The surface this binder covers is a mostly helical patch of the flagellar protein FliT, from unclassified Zetaproteobacteria, where hydrophobic side chains lie among polar and charged ones. The binder is a nanobody of 116 residues.

Target sequence: MNNLSFEQQLKRCQDALDTFNQCIRKRNWARLEVNGNAINREMKQLQLLFAKAPDLDVEMQNRMRYLEIKFRRVQRQLAAQMGAVQEDLVMLERGIRRADTIRATLHG

Starting nanobody: EVQLVESGGGLVQAGGSLGLSCSASGLTLEQIENGWYRQAPGKQREFVARILGEMFPAYADTVKGRFTISRDNAKNTVYLQMNSLKPEDTAVYYCSSQLSPDDEYWGQGTLVTVSS

A model of the two together, with the target as the first chain:
């Protein structure tokens, strides 16, 4: 089993989570979804590598558990942010039909 | 006292399905790696499946695509769903939990017999 590839993928996951947290701290909402998608891709690759790597010491197991905790936090933050955008669209659509304006802001 | 109790074993025809359960007492499965191993008569115990957290399952090549490991933290229970069973899957199946390299726990086993 290639331990170097597993360690590298774990680092990629950690870096992706750090980048997402920076987006939150900087209130860079425009890049939030892209960075969230990147985390999902890196986590899927780590899952595939874990499926091939049967022997992890306790330190590595702990790093994996901490990563999962951080990942779940990111998913909750992304869901909350997407929910807030949806609520804004509903409020604007009822009043003045500003749905296109909100979409342009998020994508633009 | 830590106890792991397997259940769900039995006799099943080839091509059939069977679900195994492993209930834990005296420890919380959520924070540890859990696994399933099996031992056929006259053979060494072999790895079947393991799971770390809820997101990281792993399987032996001989069972990939047919078996699924999962965990229900609320019930403190680990499951092994076995589909497309073959006679060579006949074995005593053991649940394991590992807190550390020196703290590994095993159940008493449950027999699965797959007839042709």
């Amino acid at each position: 089993m290639n331990n170097l590839s597993f360690e590298q993928q774990l680092k990629r996951c950690q870096d992706a989570l750090d980048t997402f947290n920076q987006c939150i701290r900087k209130r860079n909402w425009a890049r939030l979804e892209v960075n969230g998608n990147a985390i999902n891709r890196e986590m899927k690759q780590l899952q595939l590598l874990f499926a091939k790597a049967p022997d992890l010491d306790v330190e590595m197991q702990n790093r994996m558990r901490y990563l999962e905790i951080k990942f779940r936090r990111v998913q909750r933050q992304l869901a909350a942010q997407m929910g807030a955008v949806q609520e804004d669209l509903v409020m604007l659509e009822r009043g003045i039909r500003r749905a296109d304006t909100i979409r342009a802001t998020l994508h633009g | 006292e830590v106890q792991l109790v397997e259940s769900g074993g039995g006799l099943v025809q080839a091509g059939g399905s069977l679900g195994l359960s492993c209930s834990a007492s005296g420890l919380t499965l959520e924070q540890i790696e859990n696994g399933w191993y099996r031992q056929a008569p006259g053979k060494q115990r072999e790895f079947v499946a393991r799971i770390l957290g809820e997101m990281f399952p792993a399987y032996a090549d001989t069972v990939k695509g047919r078996f699924t490991i999962s965990r229900d933290n609320a019930k403190n229970t680990v499951y092994l769903q076995m589909n497309s069973l073959k006679p060579e899957d006949t074995a005593v199946y053991y649940c394991s939990s590992q807190l550390s390299p020196d703290d590994e726990y095993w159940g008493q086993g449950t027999l699965v017999t797959v007839s042709s």

Every structure and binding change here is a computational prediction, not an observation. Numbering runs sequentially along each chain. Each trial is compared with the parent sequence, the best design up to that point.

We begin with Q to K at binder position 31 and E to T at 33, in CDR1, plus Q to L at 98 in CDR3. The backbone of Q31 hydrogen-bonds to target R65, E33 bonds to target Q61, and Q98 has no steady partner. Does this variant bind less well than the parent sequence? No, it is predicted to bind about as well, and we keep the parent. Both hydrogen bonds persist and L98 only grazes target Q61, which may be why little changes.

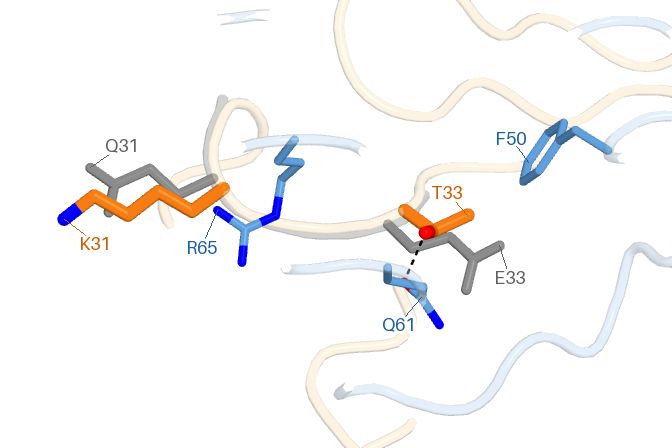
E to T at 33 and Q to K at 31 near target F50, Q61 and R65, with old side chains gray, new ones orange and target residues blue. The close-ups each come from a single predicted structure, whose polar contacts are dashed; the description keeps to bonds found in a majority of the models.

L52, in CDR2, rests against target F50, Q61, M64 and R65. Weaker or stronger: the binder with L to Y at position 52? Far weaker, by prediction. No reliable bound arrangement emerges, so we can only suspect that the ring is too bulky for leucine's place.

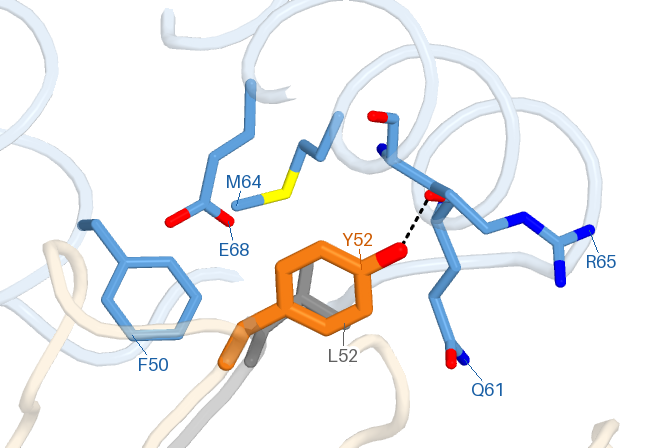
L to Y at 52, beside target F50, Q61, M64 and R65.

F56, also in CDR2, nestles among target L46, Q47, F50 and M64. Does binding survive F to Y at position 56 intact? No, predicted binding weakens sharply, and the binder's placement becomes uncertain. Tyrosine adds only a hydroxyl, but this largely hydrophobic pocket may offer it neither room nor a partner.

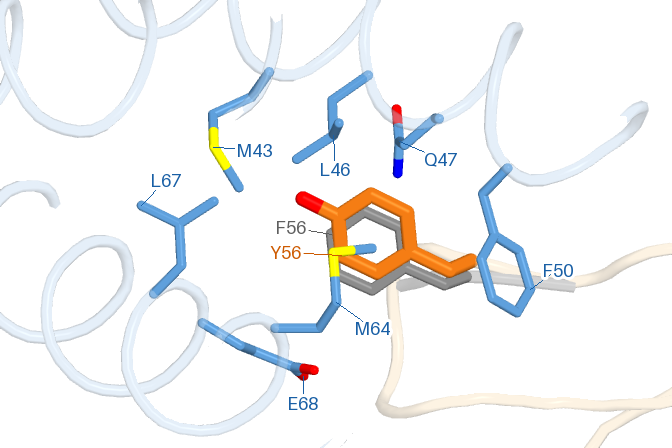
F to Y at 56, overlaid on the parent's pose among target L46, Q47, F50 and M64.

Return to L52 and its contacts, including target F50 and M64. Does L to K at position 52 improve binding? No, it makes computed binding much worse, with no dependable structure. Lysine would plausibly bring a charge against hydrophobic groups and close to the target's positive R65.

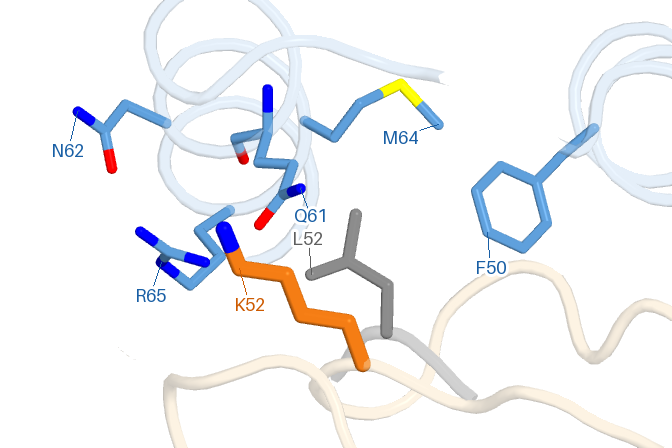
L to K at 52, overlaid on the parent's pose near target F50, M64 and R65.

Now combine M to F at position 55, F to M at 56 and P to M at 57. In this CDR2 stretch, M55 lies against target M43, E68 and F71, F56 fills its pocket, and P57 brushes target F50 and A51. Do these replacements affect binding? They seem to: predicted binding falls steeply. No trustworthy complex appears, and this trial cannot divide the blame.

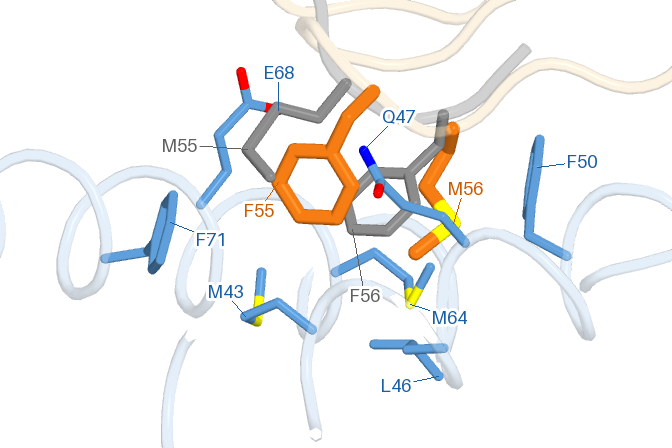
M to F at 55 and F to M at 56, overlaid on the parent's pose near target M43, F50 and F71.

The small A58 of CDR2 sits against target F50 and A51. Does the variant with A to P at position 58 bind less well? Yes, far less well in the prediction, which leaves its position unresolved. Proline restricts the backbone and removes an amide hydrogen, so it may distort this segment.

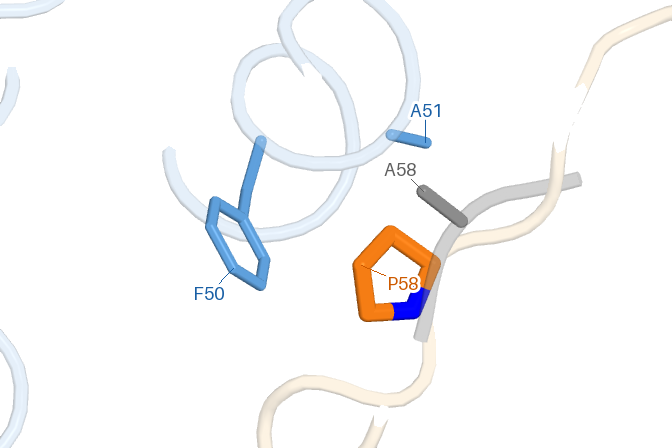
A to P at 58, beside target F50 and A51.

Besides touching target M43, E68 and F71, the binder's M55 makes a backbone hydrogen bond with target Q47. Weaker or stronger: M to F at position 55 alone? Much weaker, as modelled, and the new contacts cannot be trusted. Hydrophobicity seems insufficient here; a flexible chain may fit where a rigid ring cannot.

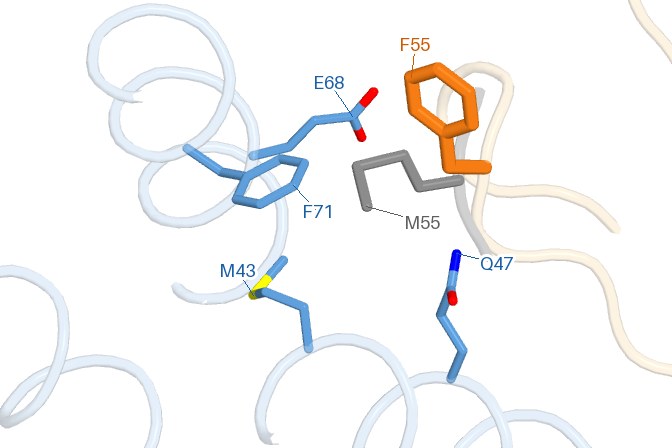
M to F at 55, overlaid on the parent's pose near target M43, Q47, E68 and F71.

G53 in CDR2 just reaches target E68. Does binding survive G to R at position 53 intact? No, it is predicted to weaken, with no clear placement. A salt bridge looks tempting, but the loop may need glycine's small size or backbone freedom.

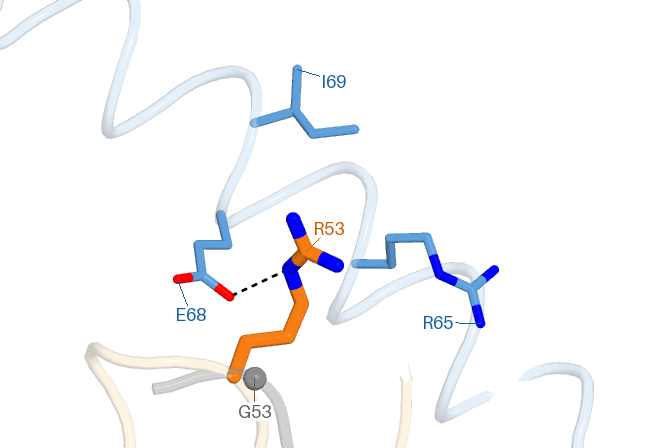
G to R at 53, near target R65, E68 and I69.

The binder's R50, in CDR2, leans on target F50 and hydrogen-bonds to the backbone of target P54. Does R to Y at position 50 improve binding? No, expected binding is far worse. The geometry is uncertain, but tyrosine probably cannot reproduce arginine's combination of reach, packing and hydrogen bonding.

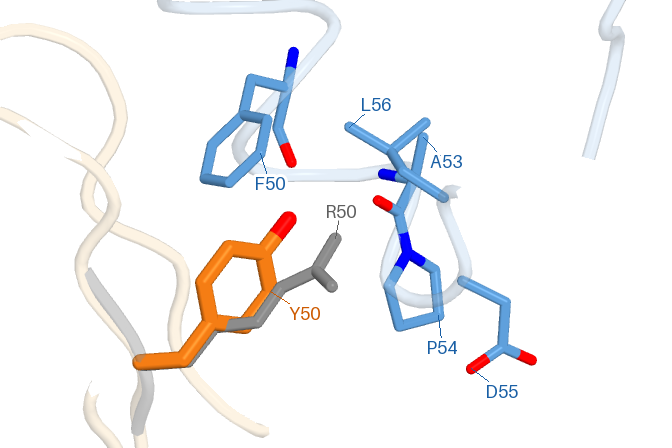
R to Y at 50, overlaid on the parent's pose near target F50, A53 and P54.

Consider L52 again, against target F50, Q61, M64 and R65. Can you tell whether L to H at position 52 affects binding? It seems to: modelled binding weakens. No convincing arrangement is found, though a polar ring presumably matches this surface less well than leucine does.

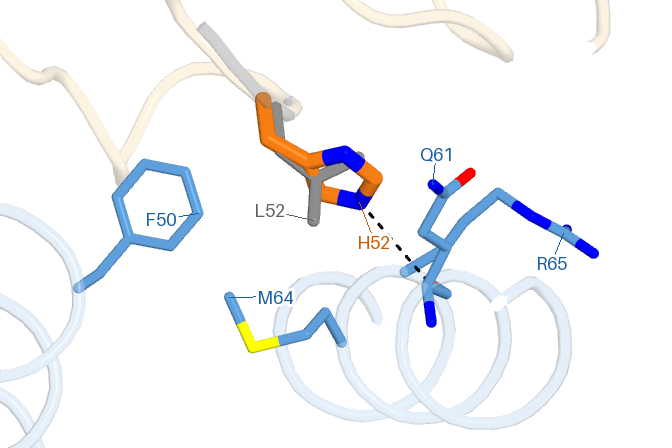
L to H at 52, among target F50, Q61, M64 and R65.

Take Q to K at position 31 and I to Y at 32 in CDR1, with E to R at 104 in CDR3. Q31 bonds through its backbone to target R65, I32 skims that same residue, and E104 has no stable contact. Does this variant bind less well? No, it is predicted to bind better, and it becomes the parent sequence. K31 and Y32 only graze target R65, and R104 finds no steady partner. Elsewhere, binder E54 gains packing against target R72 while binder P101 loses it against target V58. These contacts do not explain the gain or single out one replacement.

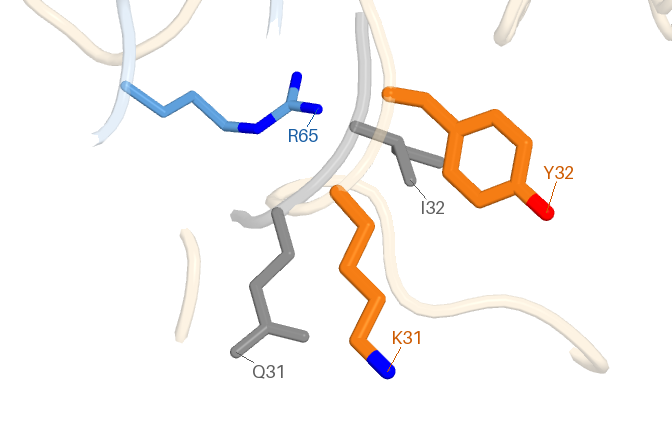
Q to K at 31 and I to Y at 32, near target R65.

Recall that F56 sits among target L46, Q47, F50 and M64. Weaker or stronger: the binder with F to E at position 56? Far weaker, says the prediction, which offers no reliable complex. Losing the ring and burying a carboxylate are both likely to be costly.

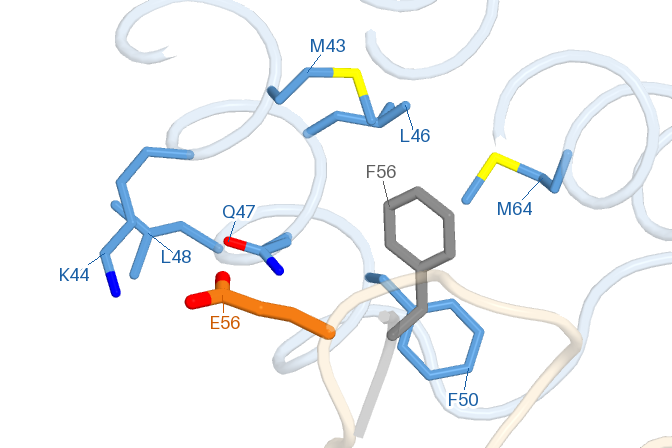
F to E at 56, overlaid on the parent's pose near target L46, Q47, F50 and M64.

Next door, P57 makes only glancing contact with target F50 and A51. Does binding survive P to I at position 57 intact? Yes, and computed binding improves, so I57 joins the parent sequence. Its own contacts stay just as light, but binder M55 now packs against target Q47, while binder E54 stops packing against target R72. Removing proline may let the loop settle more comfortably.

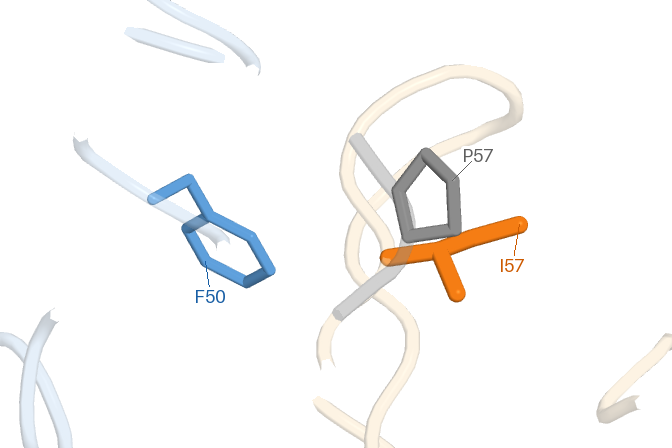
P to I at 57, beside target F50.

Now try K to Y at position 31, I to L at 57 and A to Y at 58. In this parent, the backbone of K31 bonds to target R65, while I57 brushes target F50 and A51 and A58 presses against them. Do the replacements improve binding? No, predicted binding is much worse, with placement unresolved. Crowding at 58 is plausible, but the trial does not isolate it.

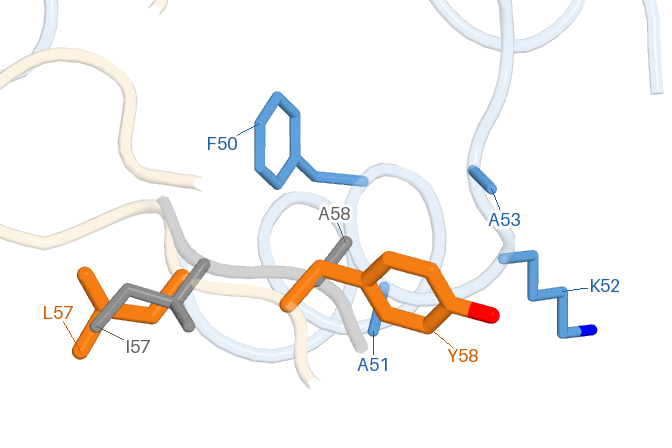
A to Y at 58 and I to L at 57, near target F50, A51 and A53.

The binder's F56 remains against target L46, Q47, F50 and M64. Can you tell whether F to R at position 56 affects binding? It seems to: modelled binding drops heavily, and no credible complex forms. Positive charge appears as unwelcome in this pocket as negative.

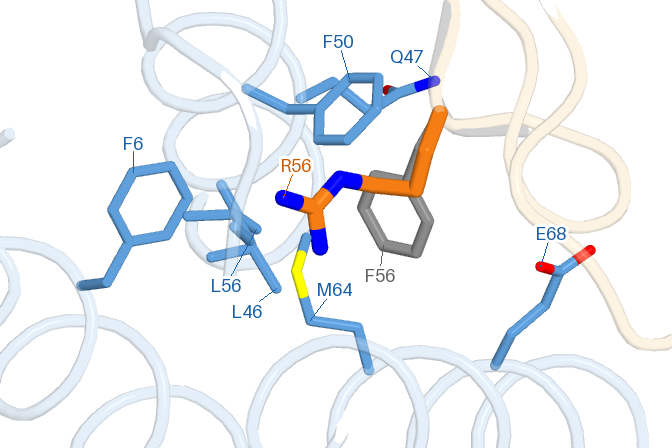
F to R at 56, overlaid on the parent's pose near target L46, Q47, F50 and M64.

L52 still meets target F50, Q61, M64 and R65. Does the variant with L to Y at position 52 bind less well than the present parent sequence? Yes, less well, by prediction. Yet tyrosine keeps those neighbours and hydrogen-bonds to target R65 and the backbone of target Q61, and binder E54 is no longer close to the like-charged target E68. The contacts do not explain the loss; perhaps accommodating the ring costs more than the bonds repay.

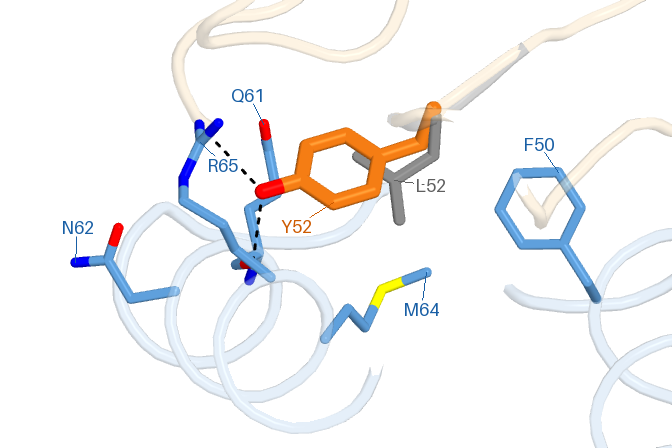
L to Y at 52, with the parent overlaid on the new pose near target F50, Q61, M64 and R65.

Combine E to H at position 33, E to W at 54 and M to Q at 55. E33 lies near the like-charged target D55. E54 forms a salt bridge with target R72 and a backbone hydrogen bond with target E68, whose charge it shares. M55 nestles against target M43, Q47, E68 and F71. Weaker or stronger? Far weaker, as computed. H33 bonds and packs with target Q61, and W54 lies against target E68 and R72. Q55 holds on to target Q47 but no longer packs against M43, E68 or F71, and binder R50 loses a hydrogen bond to the backbone of target A53. Methionine's lost packing is a likely cause, though not an isolated one.

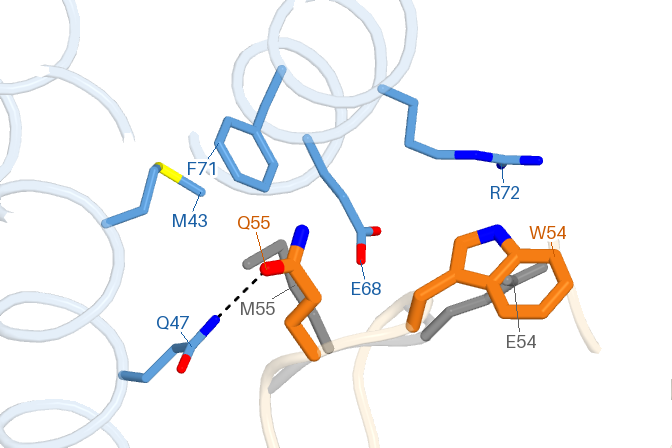
M to Q at 55 and E to W at 54, near target M43, Q47, E68, F71 and R72.

E54, then, pairs with target R72 while sitting close to target E68. Does binding survive E to G at position 54 intact? Yes, predicted binding improves, and G54 enters the parent sequence. The salt bridge and the like-charge contact both vanish, while the backbone bond to target E68 stays. Binder A58 and framework F47 gain packing against target A53, although binder R50 loses its bond there. Relieved repulsion or a freer backbone may outweigh the salt bridge.

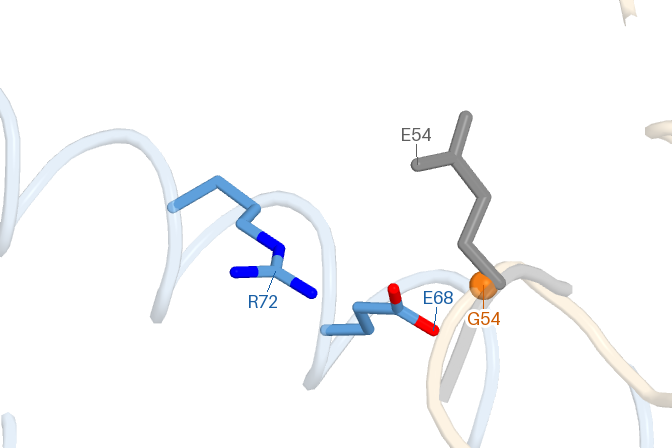
E to G at 54, near target E68 and R72.

Q98, in CDR3, only skims target V58 and Q61. Does Q to L at position 98 alone improve binding? No, it makes predicted binding worse. L98 settles against target V58, but binder F47 loses its packing with target A53. The local gain may shift the binder at the expense of its fit elsewhere.

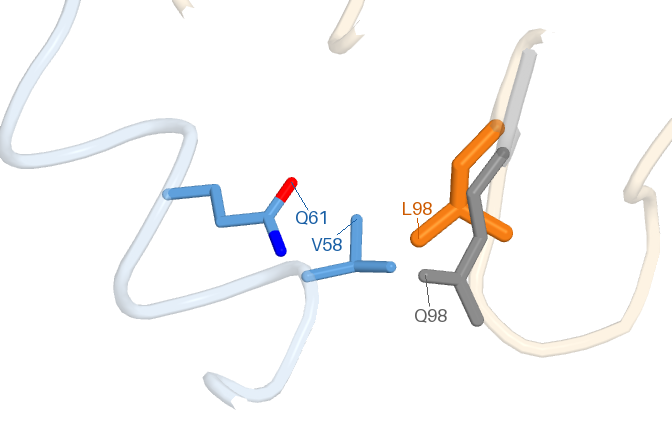
Q to L at 98, beside target V58 and Q61.

The best design overall carries Q to K at 31, I to Y at 32, E to G at 54, P to I at 57 and E to R at 104. It is predicted to bind far better than the start, with moderate confidence in its interface.

Final nanobody: EVQLVESGGGLVQAGGSLGLSCSASGLTLEKYENGWYRQAPGKQREFVARILGGMFIAYADTVKGRFTISRDNAKNTVYLQMNSLKPEDTAVYYCSSQLSPDDRYWGQGTLVTVSS

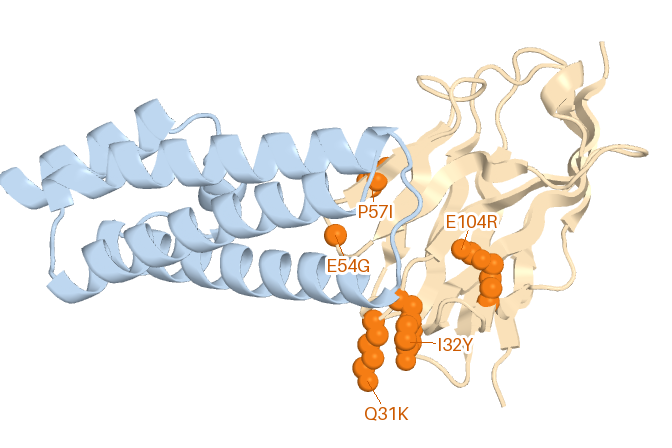
The final complex, with the target pale blue, the binder pale orange and side chains that differ from the start as orange spheres.

So what does this target want? The predictions favor an interface carried by CDR2: phenylalanine at 56 among target L46, Q47, F50 and M64, a flexible, hydrophobic methionine at 55 reaching target M43 and F71, and leucine at 52 against target F50 and M64. Arginine at 50 reaches the backbone of target P54, and a small alanine at 58 fits beside target F50, A51 and A53. Binder K31, F47 and P101 add supporting contacts.

The predictions also favor glycine at 53 and 54, and isoleucine over proline at 57, perhaps to let the loop adapt. They argue against charge or a hydroxyl at 56, rings or charge at 52, a rigid ring at 55 and proline at 58, and they warn that an extra contact need not mean a better fit.